# A nanobody against a RusA family endodeoxyribonuclease

The target is a RusA family crossover junction endodeoxyribonuclease from Eubacteriales.

Target sequence: MTIHFTVPGPPFGKQRPQHTKYGHDYTPKETRAYEEFAQKCFFAAAGSSFIPLQGALRIKIFAGYPIPKSISKKRRAAMLAGTELPTKKPDWDNIGKIICDALNGVAYKDDAQISDSTMRKRYIDGPGLVEVWISNL

Starting nanobody, numbered sequentially along its chain: QVQLQESGGGLVQPGGSLRLSCAASGSINDNTVVGWYRQAPGKQREPVAISYTEDTMNYAEPVKGRFTISRDNAQNKVYLQMNSLKPEDTAVYYCWLFNTVRLRESWGQGTQVTVSS

Predicted complex (target, then binder):
């Protein structure tokens, strides 16, 4: 069984926990908001009664970056064709981290269950999105 | 912070129709996800209809085919057309907005919908 969902908006990466000199860690507000939004997108696709997947899992993530508005026609065509690829932030590992953390306890109990993963960063026409596929191995 | 104000709720008989409106104080655009949630007495707030783009919508299973979400980005408004209303649709309906760039959400104050035979 494969669950597929889309998180609208530009790709966003897990922010580092912030340490204060008073000794407390916290997750930045934006990281928390994106994780909660990704969970809403997951439940819209999977249903509110979804039972977390057990066993070893595969995850595939497609991160679609908006094409910049002020670029040449040649570069725009290359980006649409997939011959010019994104080489900017957010980094692939931070995108993977925030998506996988958002799905802990909802799609699966723990992202330790993910034994196979694929991440692709591509330019797309539009405001951006992240597509996610989760399946049993 | 975007402000949201719902209107159009009320009392209606089963099988009737209502149209909810939500006015936003800020822009609704391609980076804005909008939707309607509802909360029945004694229950948790649940999603009803979400407009991810002008062309992509998700509906909760109980309302599919009966409710339609739409948006007017030029006027910064969101609508919920509710047809074939049932007593189980009785709830406070909340307008919701999420800015996908700023990563911020806003909620309206809610409007009561009561479906009574």
């Amino acid at each position: 069984m494969t669950i597929h969902f889309t998180v609208p908006g530009p790709p966003f990466g897990k922010q580092r926990p912030q340490h204060t000199k008073y000794g407390h860690d916290y997750t930045p507000k934006e990281t928390r908001a994106y994780e909660e939004f990704a969970q809403k997108c997951f439940f819209a696709a999977a249903g509110s009664s979804f039972i977390p997947l057990q066993g070893a899992l595969r995850i595939k993530i497609f991160a679609g970056y908006p094409i910049p508005k002020s670029i040449s026609k040649k570069r725009r065509a290359a980006m649409l064709a997939g011959t010019e690829l994104p080489t900017k932030k957010p980094d692939w590992d931070n995108i993977g981290k925030i998506i996988c953390d958002a799905l802990n306890g909802v799609a699966y109990k723990d992202d330790a269950q993910i034994s196979d993963s694929t991440m692709r960063k591509r330019y797309i026409d539009g405001p951006g999105l992240v597509e996610v596929w989760i399946s049993n191995l | 912070q975007v402000q949201l104000q719902e209107s159009g709720g009320g009392l209606v008989q089963p099988g009737g129709s209502l149209r909810l409106s939500c006015a936003a104080s800020g822009s609704i655009n391609d980076n804005t996800v909008v939707g309607w949630y509802r909360q029945a007495p004694g229950k948790q707030r649940e999603p009803v209809a979400i407009s991810y783009t002008e062309d992509t919508m998700n509906y909760a299973e109980p309302v599919k085919g009966r409710f339609t979400i739409s948006r007017d980005n030029a006027q910064n408004k969101v609508y919920l057309q509710m047809n074939s209303l049932k007593p189980e649709d009785t709830a406070v309906y909340y307008c919701w907005l999420f800015n996908t760039v700023r990563l911020r959400e806003s909620w309206g104050q809610g409007t009561q919908v009561t479906v009574s035979s």

All structures and binding outcomes here are computed rather than measured.

## The CDR2 and CDR3 loops

What happens when the nanobody receives p.Asn58Phe in CDR2 with p.Leu103Ser and p.Arg104Lys in CDR3? Predicted affinity falls sharply, so the starting design remains the parent sequence. Asn58 normally hydrogen-bonds to the backbone of target Ala44, Leu103 rests against target Phe12, Glu30 and Tyr34, and Arg104 lies near the like-charged target Lys29. The variant cannot be placed reliably, but losing both a hydrogen-bonding group and a hydrophobic side chain is a plausible cause.

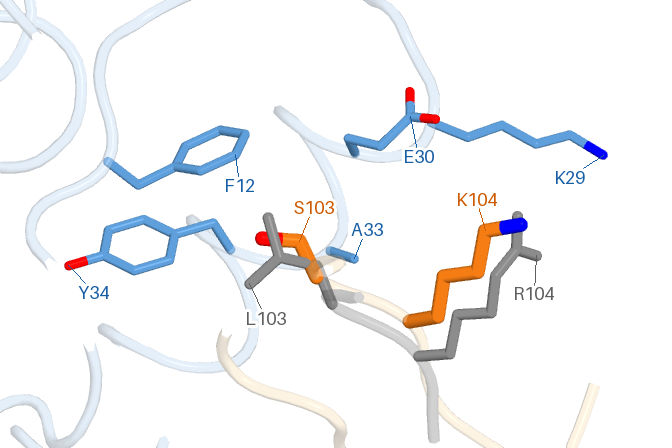
Mutations p.Leu103Ser and p.Arg104Lys near target Phe12, Lys29, Glu30 and Tyr34, with old side chains gray, new ones orange and target residues blue. Only one of the repeated predictions is pictured each time, with dashes for its possible hydrogen bonds; a bond that most other predictions lack is treated as absent in the text.

How does p.Thr56Lys in CDR2 affect the design? It is predicted to improve binding and enters the parent sequence. Neither threonine nor lysine touches the target consistently, so the effect seems indirect. Binder Glu105 gains a salt bridge to target Lys40, although the contacts do not show why.

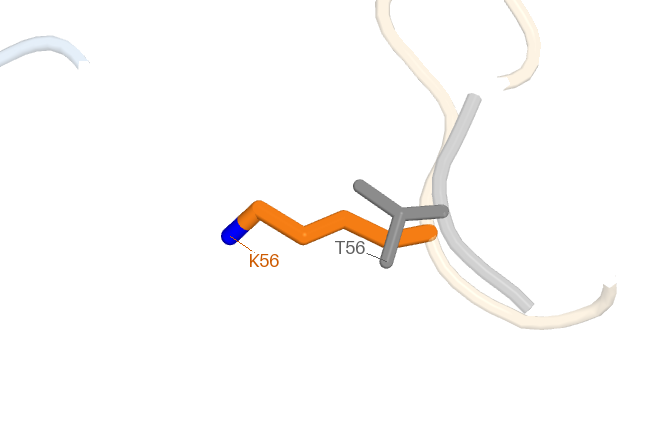
Mutation p.Thr56Lys, with no target residue near enough to be drawn.

What follows from combining p.Tyr52Phe, p.Thr100Ala and p.Val101Thr? The trio is strongly disfavored by the calculation. Phe52 adds target Cys41 and Ala44 to tyrosine's contact with Pro8. In CDR3, however, Ala100 keeps only target Pro8, giving up Gly9 and Phe37, and the more polar Thr101 only grazes Pro10, against which valine sits. The Glu105 salt bridge also disappears. The CDR3 losses probably outweigh the CDR2 gain.

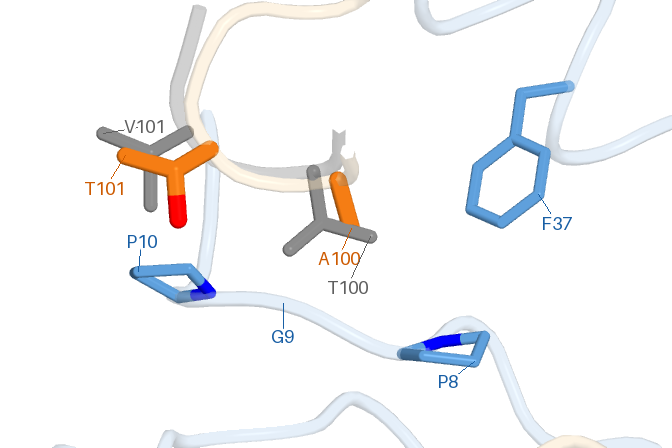
Mutations p.Thr100Ala and p.Val101Thr beside target Pro8, Gly9, Pro10 and Phe37.

What does p.Leu103Met do on its own? Predicted affinity is lower, and leucine stays. Methionine retains target Phe12 and Tyr34 but not Glu30, while binder Val101 loses target Pro10. Both side chains are hydrophobic, so leucine's branched shape may simply fit this surface better than a flexible, unbranched chain.

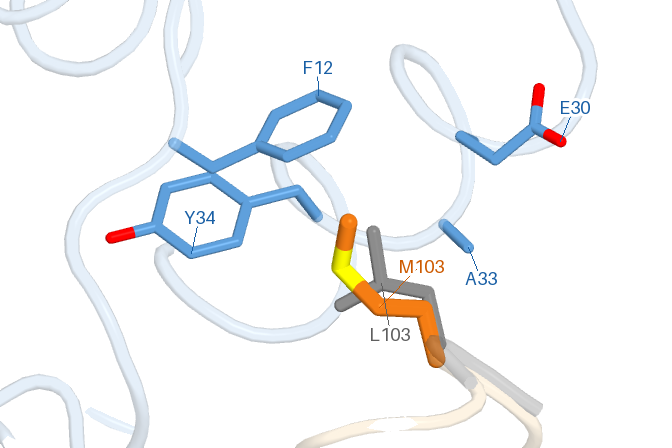
Mutation p.Leu103Met near target Phe12, Glu30, Ala33 and Tyr34.

How does the nanobody fare with p.Tyr52Trp, p.Asn58Tyr and p.Phe98Tyr? The set is predicted to be harmless but no real help, and is not carried forward. Trp52 reaches beyond target Pro8 to Phe37, Cys41 and Ala44. Tyr58 lies against target Ala44, which asparagine now only brushes, and Tyr98 preserves the contact with target Phe37. Loss of the Glu105 salt bridge may offset the added packing.

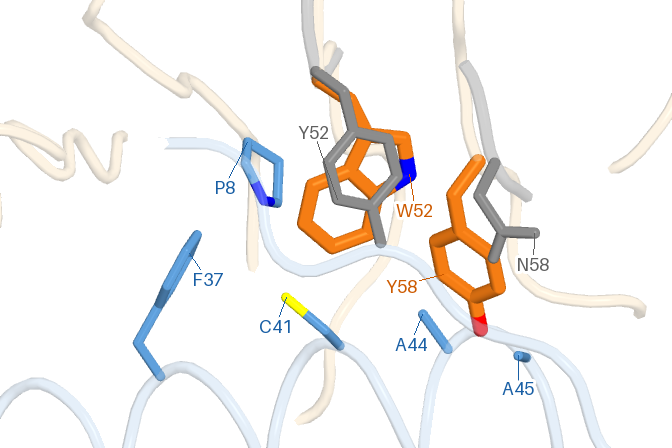
Mutations p.Tyr52Trp and p.Asn58Tyr with target Pro8, Phe37, Cys41, Ala44 and Ala45.

## CDR3 and target Phe37

What is the effect of p.Phe98Pro? It is predicted to impair binding severely and is discarded. Phe98 sits against Phe37 on a target helix, whereas the proline variant has no dependable placement. Proline removes the aromatic ring and restricts the backbone, and either change could upset CDR3.

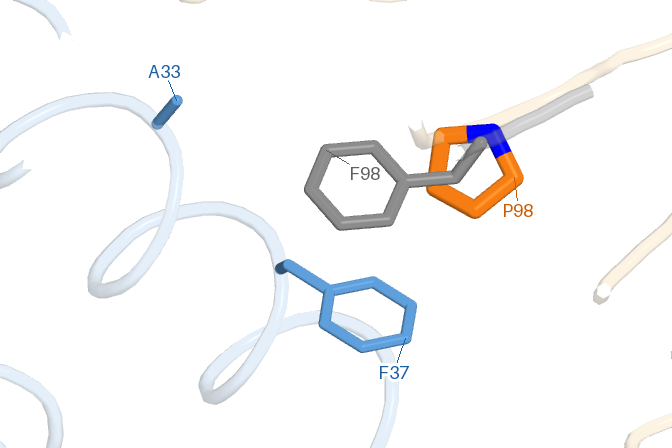
Mutation p.Phe98Pro, laid onto the parent's pose, near target Ala33 and Phe37.

What about p.Phe98Leu, p.Leu103Phe and p.Arg104Tyr together? Predicted affinity falls steeply, and the parent sequence stands. The mutations reshape the side chains facing target Phe37 and the Phe12, Glu30 and Tyr34 patch, and replace an arginine that only skims target Lys29. With no trustworthy model of the complex the cause is unclear, but keeping positions 98 and 103 hydrophobic does not appear sufficient.

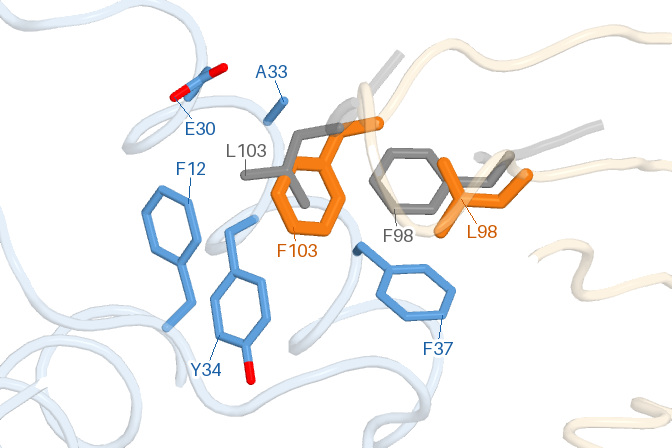
Mutations p.Leu103Phe and p.Phe98Leu with target Phe12, Glu30, Tyr34 and Phe37.

## The target's prolines and neighboring helix

How do p.Asp30Glu, p.Asp55Thr and p.Thr100Phe change the prediction? Predicted affinity rises greatly, and all three join the parent sequence. Binder position 30 in CDR1 only grazes target Pro127 before and after, and position 55 makes no lasting contact. Phe100 keeps threonine's contacts with target Pro8 and Gly9, and trades Phe37 for Pro10 and Pro127. Meanwhile, binder Val101 loses target Pro10 and Leu103 loses target Tyr34. Aromatic rings pack well against prolines, making Phe100 a likely contributor, although this round does not isolate it.

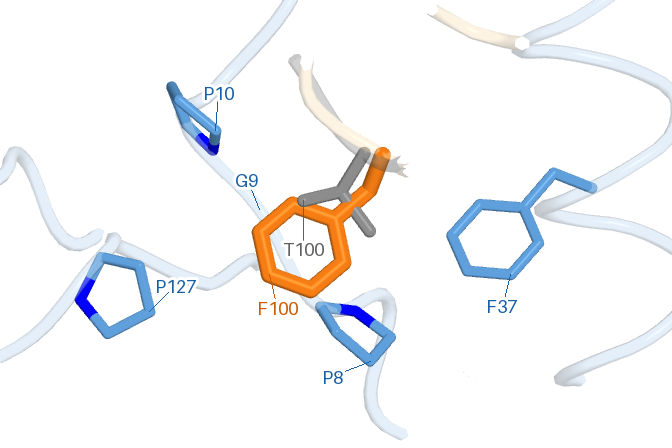
Mutation p.Thr100Phe among target Pro8, Gly9, Pro10, Phe37 and Pro127.

What comes of p.Asn31Tyr, p.Ile50Met and p.Tyr52Leu? The combination is predicted to be helpful and becomes the parent sequence. Tyr31 settles against target Pro127, which asparagine hardly reaches. Met50 extends along target Lys40, Cys41 and Ala44, where isoleucine only brushes Ala44, and Leu52 maintains the contact with target Pro8. Framework Pro47 also picks up target Phe43, though binder Glu105 comes near the like-charged target Glu36. The broader nonpolar packing may explain the shared gain.

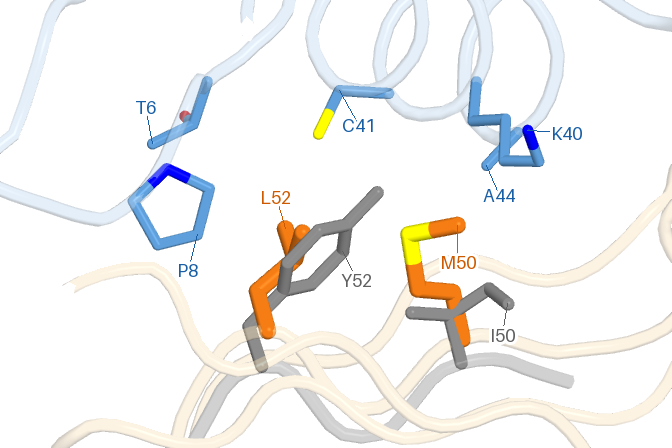
Mutations p.Tyr52Leu and p.Ile50Met near target Pro8, Lys40, Cys41 and Ala44.

Where do p.Met50Ile, p.Leu52Phe and p.Leu103Lys leave the design? Predicted affinity is lower, so none is kept. Ile50 retreats to a glancing contact with target Ala44, and binder Pro47 loses target Phe43 and Ala44, although Phe98 gains target Ala33. Phe52 still meets target Pro8, and Lys103 touches the same target residues as leucine, Phe12, Glu30 and Tyr34. Thinner helix packing, or a charge beside aromatic rings, could account for the decline.

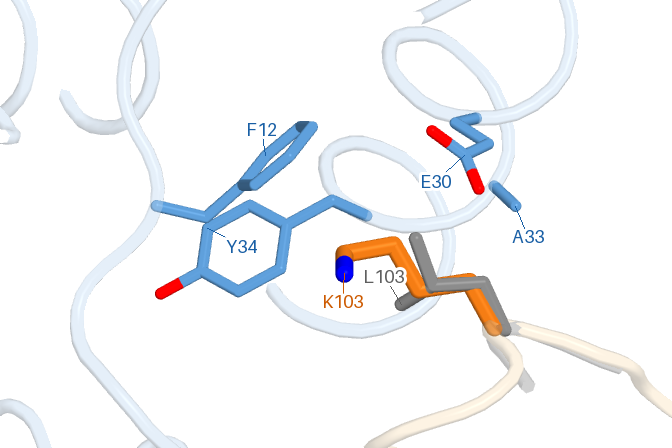
Mutation p.Leu103Lys beside target Phe12, Glu30, Ala33 and Tyr34.

## CDR3 across the helix and loops

What results from p.Leu52Ile, p.Phe98His and p.Glu105Phe? They are predicted to be very harmful and are dropped. Ile52 scarcely reaches target Pro8, His98 offers target Phe37 a more polar ring, and binder Pro47 loses target Ala44. Phe105 spreads over target Ala33, Glu36, Phe37 and Lys40, removing the repulsion from Glu36 but also the salt bridge to Lys40. The extra packing does not seem to compensate.

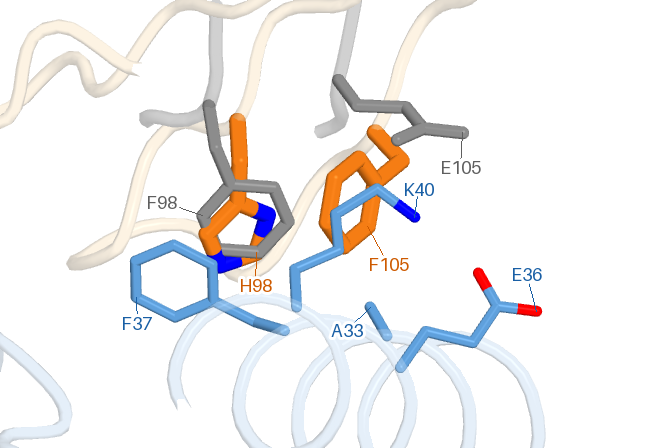
Mutations p.Glu105Phe and p.Phe98His with target Ala33, Glu36, Phe37 and Lys40.

How does the calculation treat p.Tyr31Lys, p.Phe100Val and p.Leu103Trp? It disfavors them heavily, leaving the parent sequence unchanged. Lys31 only grazes target Pro127. Val100 keeps target Pro8 and Gly9 and touches Phe37, but surrenders Pro10 and Pro127. Trp103 adds target Tyr26 and Phe37 to leucine's contacts. Removing both rings from target Pro127 may be costly, and tryptophan's wider reach need not mean a better fit.

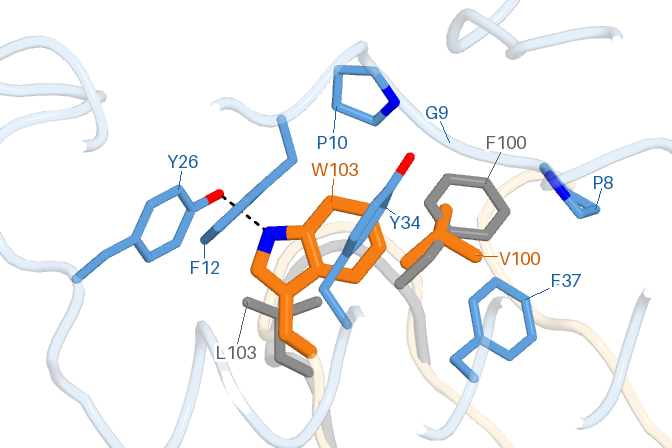
Mutations p.Leu103Trp and p.Phe100Val near target Pro8, Pro10, Phe12, Tyr26, Tyr34 and Phe37.

What happens with p.Phe100Tyr, p.Leu103Ile and p.Glu105Asp? Predicted affinity falls, and the mutations are set aside. Tyr100 and Ile103 touch the same target residues as their predecessors. The shorter Asp105, however, loses the salt bridge to target Lys40 while staying near target Glu36, which may leave repulsion without compensation. Elsewhere, binder Pro47 shifts from target Phe43 and Ala44 to Ser48, while binder Tyr37 and Phe98 gain target Lys40 and Ala33, respectively.

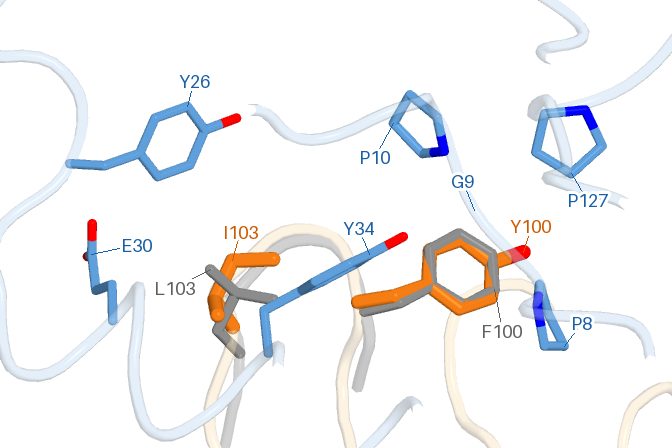
Mutations p.Phe100Tyr and p.Leu103Ile with target Pro8, Pro10, Glu30, Tyr34 and Pro127.

What is the outcome of p.Phe98Tyr, p.Leu103Val and p.Glu105Arg? Predicted affinity is far lower, and the parent sequence is retained. Tyr98 adds target Ala33 and Tyr34 to Phe37, and Val103 keeps leucine's partners. Arg105 exchanges the salt bridge with target Lys40 for one with Glu36, but approaches the positive target Arg32. Despite some gains elsewhere, binder Val33 loses target Pro8, Pro47 loses target Phe43, and Glu46 loses its hydrogen bond to target Ser48. These scattered changes suggest a less favorable seating of the nanobody.

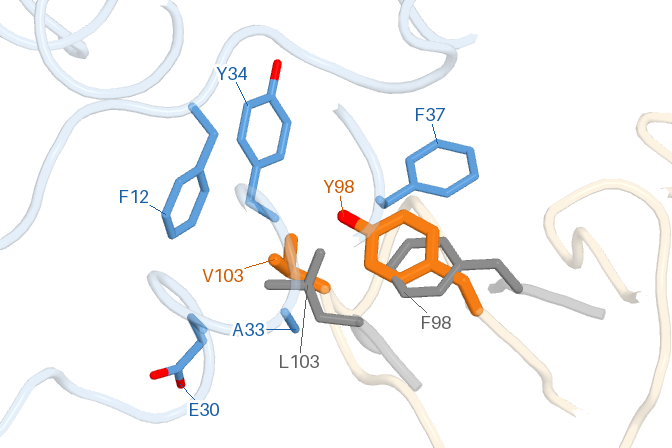
Mutations p.Leu103Val and p.Phe98Tyr near target Phe12, Glu30, Ala33, Tyr34 and Phe37.

How do p.Met50Gln, p.Trp96Ile and p.Phe100Asn perform? They are predicted to impair binding greatly and are not adopted. In the parent, Met50 lines the target helix, Trp96 lies against target Phe37 and Lys40, and Phe100 covers the target prolines. No reliable pose emerges for the variant, perhaps because polar amides replace two hydrophobic side chains while the third shrinks.

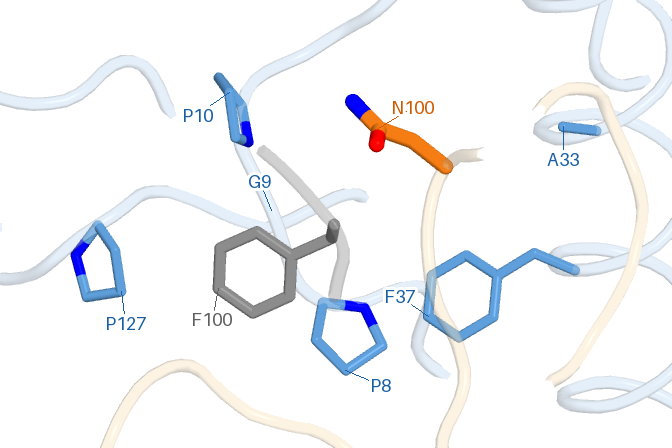
Mutation p.Phe100Asn, laid onto the parent's pose, near target Pro8, Gly9, Pro10 and Pro127.

## CDR1 and its surroundings

What does the binder mutation p.Glu30Ser do? Predicted affinity is essentially unchanged, and glutamate stays. Both side chains only brush target Pro127, suggesting that neither length nor charge matters much at this edge.

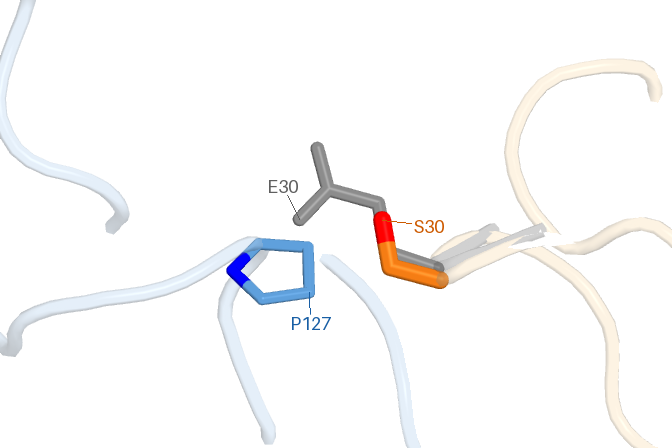
Mutation p.Glu30Ser beside target Pro127.

What follows from p.Tyr31Leu, p.Val33Trp and p.Tyr59Ala? The set is predicted to be severely harmful and is discarded. In the parent, Tyr31 rests on target Pro127, Val33 fits against target Pro8 and Phe37, and Tyr59 only skims target Ala44. Tryptophan may crowd valine's space, but the variant's placement is too uncertain to single out a cause.

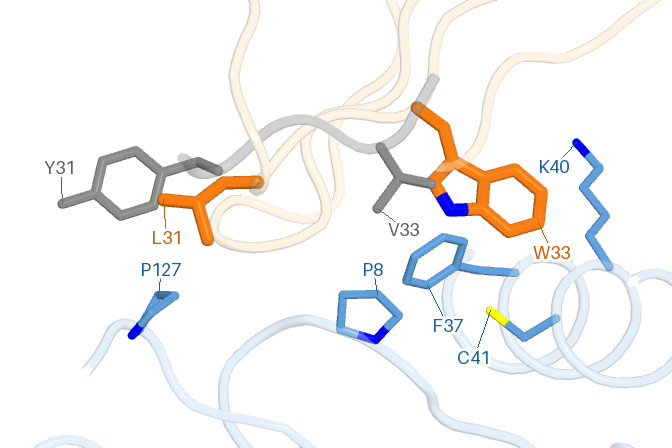
Mutations p.Val33Trp and p.Tyr31Leu with target Pro8, Phe37, Cys41 and Pro127.

## What this target wants from a binder

The best design carries p.Asp30Glu, p.Asn31Tyr, p.Ile50Met, p.Tyr52Leu, p.Asp55Thr, p.Thr56Lys and p.Thr100Phe. Its interface is modelled with confidence, and its predicted affinity is far higher than the starting nanobody's.

Final sequence: QVQLQESGGGLVQPGGSLRLSCAASGSINEYTVVGWYRQAPGKQREPVAMSLTETKMNYAEPVKGRFTISRDNAQNKVYLQMNSLKPEDTAVYYCWLFNFVRLRESWGQGTQVTVSS

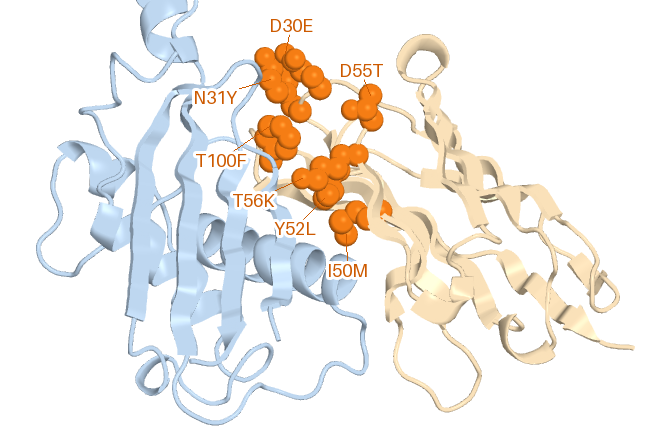
The final complex, with the target pale blue, the binder pale orange and side chains that differ from the start as orange spheres.

The predictions favor a largely hydrophobic binder surface. Aromatic rings at binder positions 31 and 100 cover target Pro127 and the Pro8 to Pro10 stretch, while compact Val33 and Leu52 meet target Pro8. Binder Trp96 and Phe98 lie against target Phe37, Met50 reaches along target Lys40, Cys41 and Ala44, and Leu103 fits target Phe12, Glu30 and Tyr34. Binder Glu105 pairs with target Lys40, supported by framework contacts from Glu46, Pro47 and Trp107. Binder position 30 appears tolerant, and Lys56 is favored without a steady contact.

The calculations argue against proline at binder position 98 and methionine at 103. Less directly, because these mutations come in groups, they discourage small or polar residues in place of the main hydrophobic side chains, bulk at position 33, and other replacements for Leu103 or Glu105. Touching more of the target does not by itself raise predicted affinity.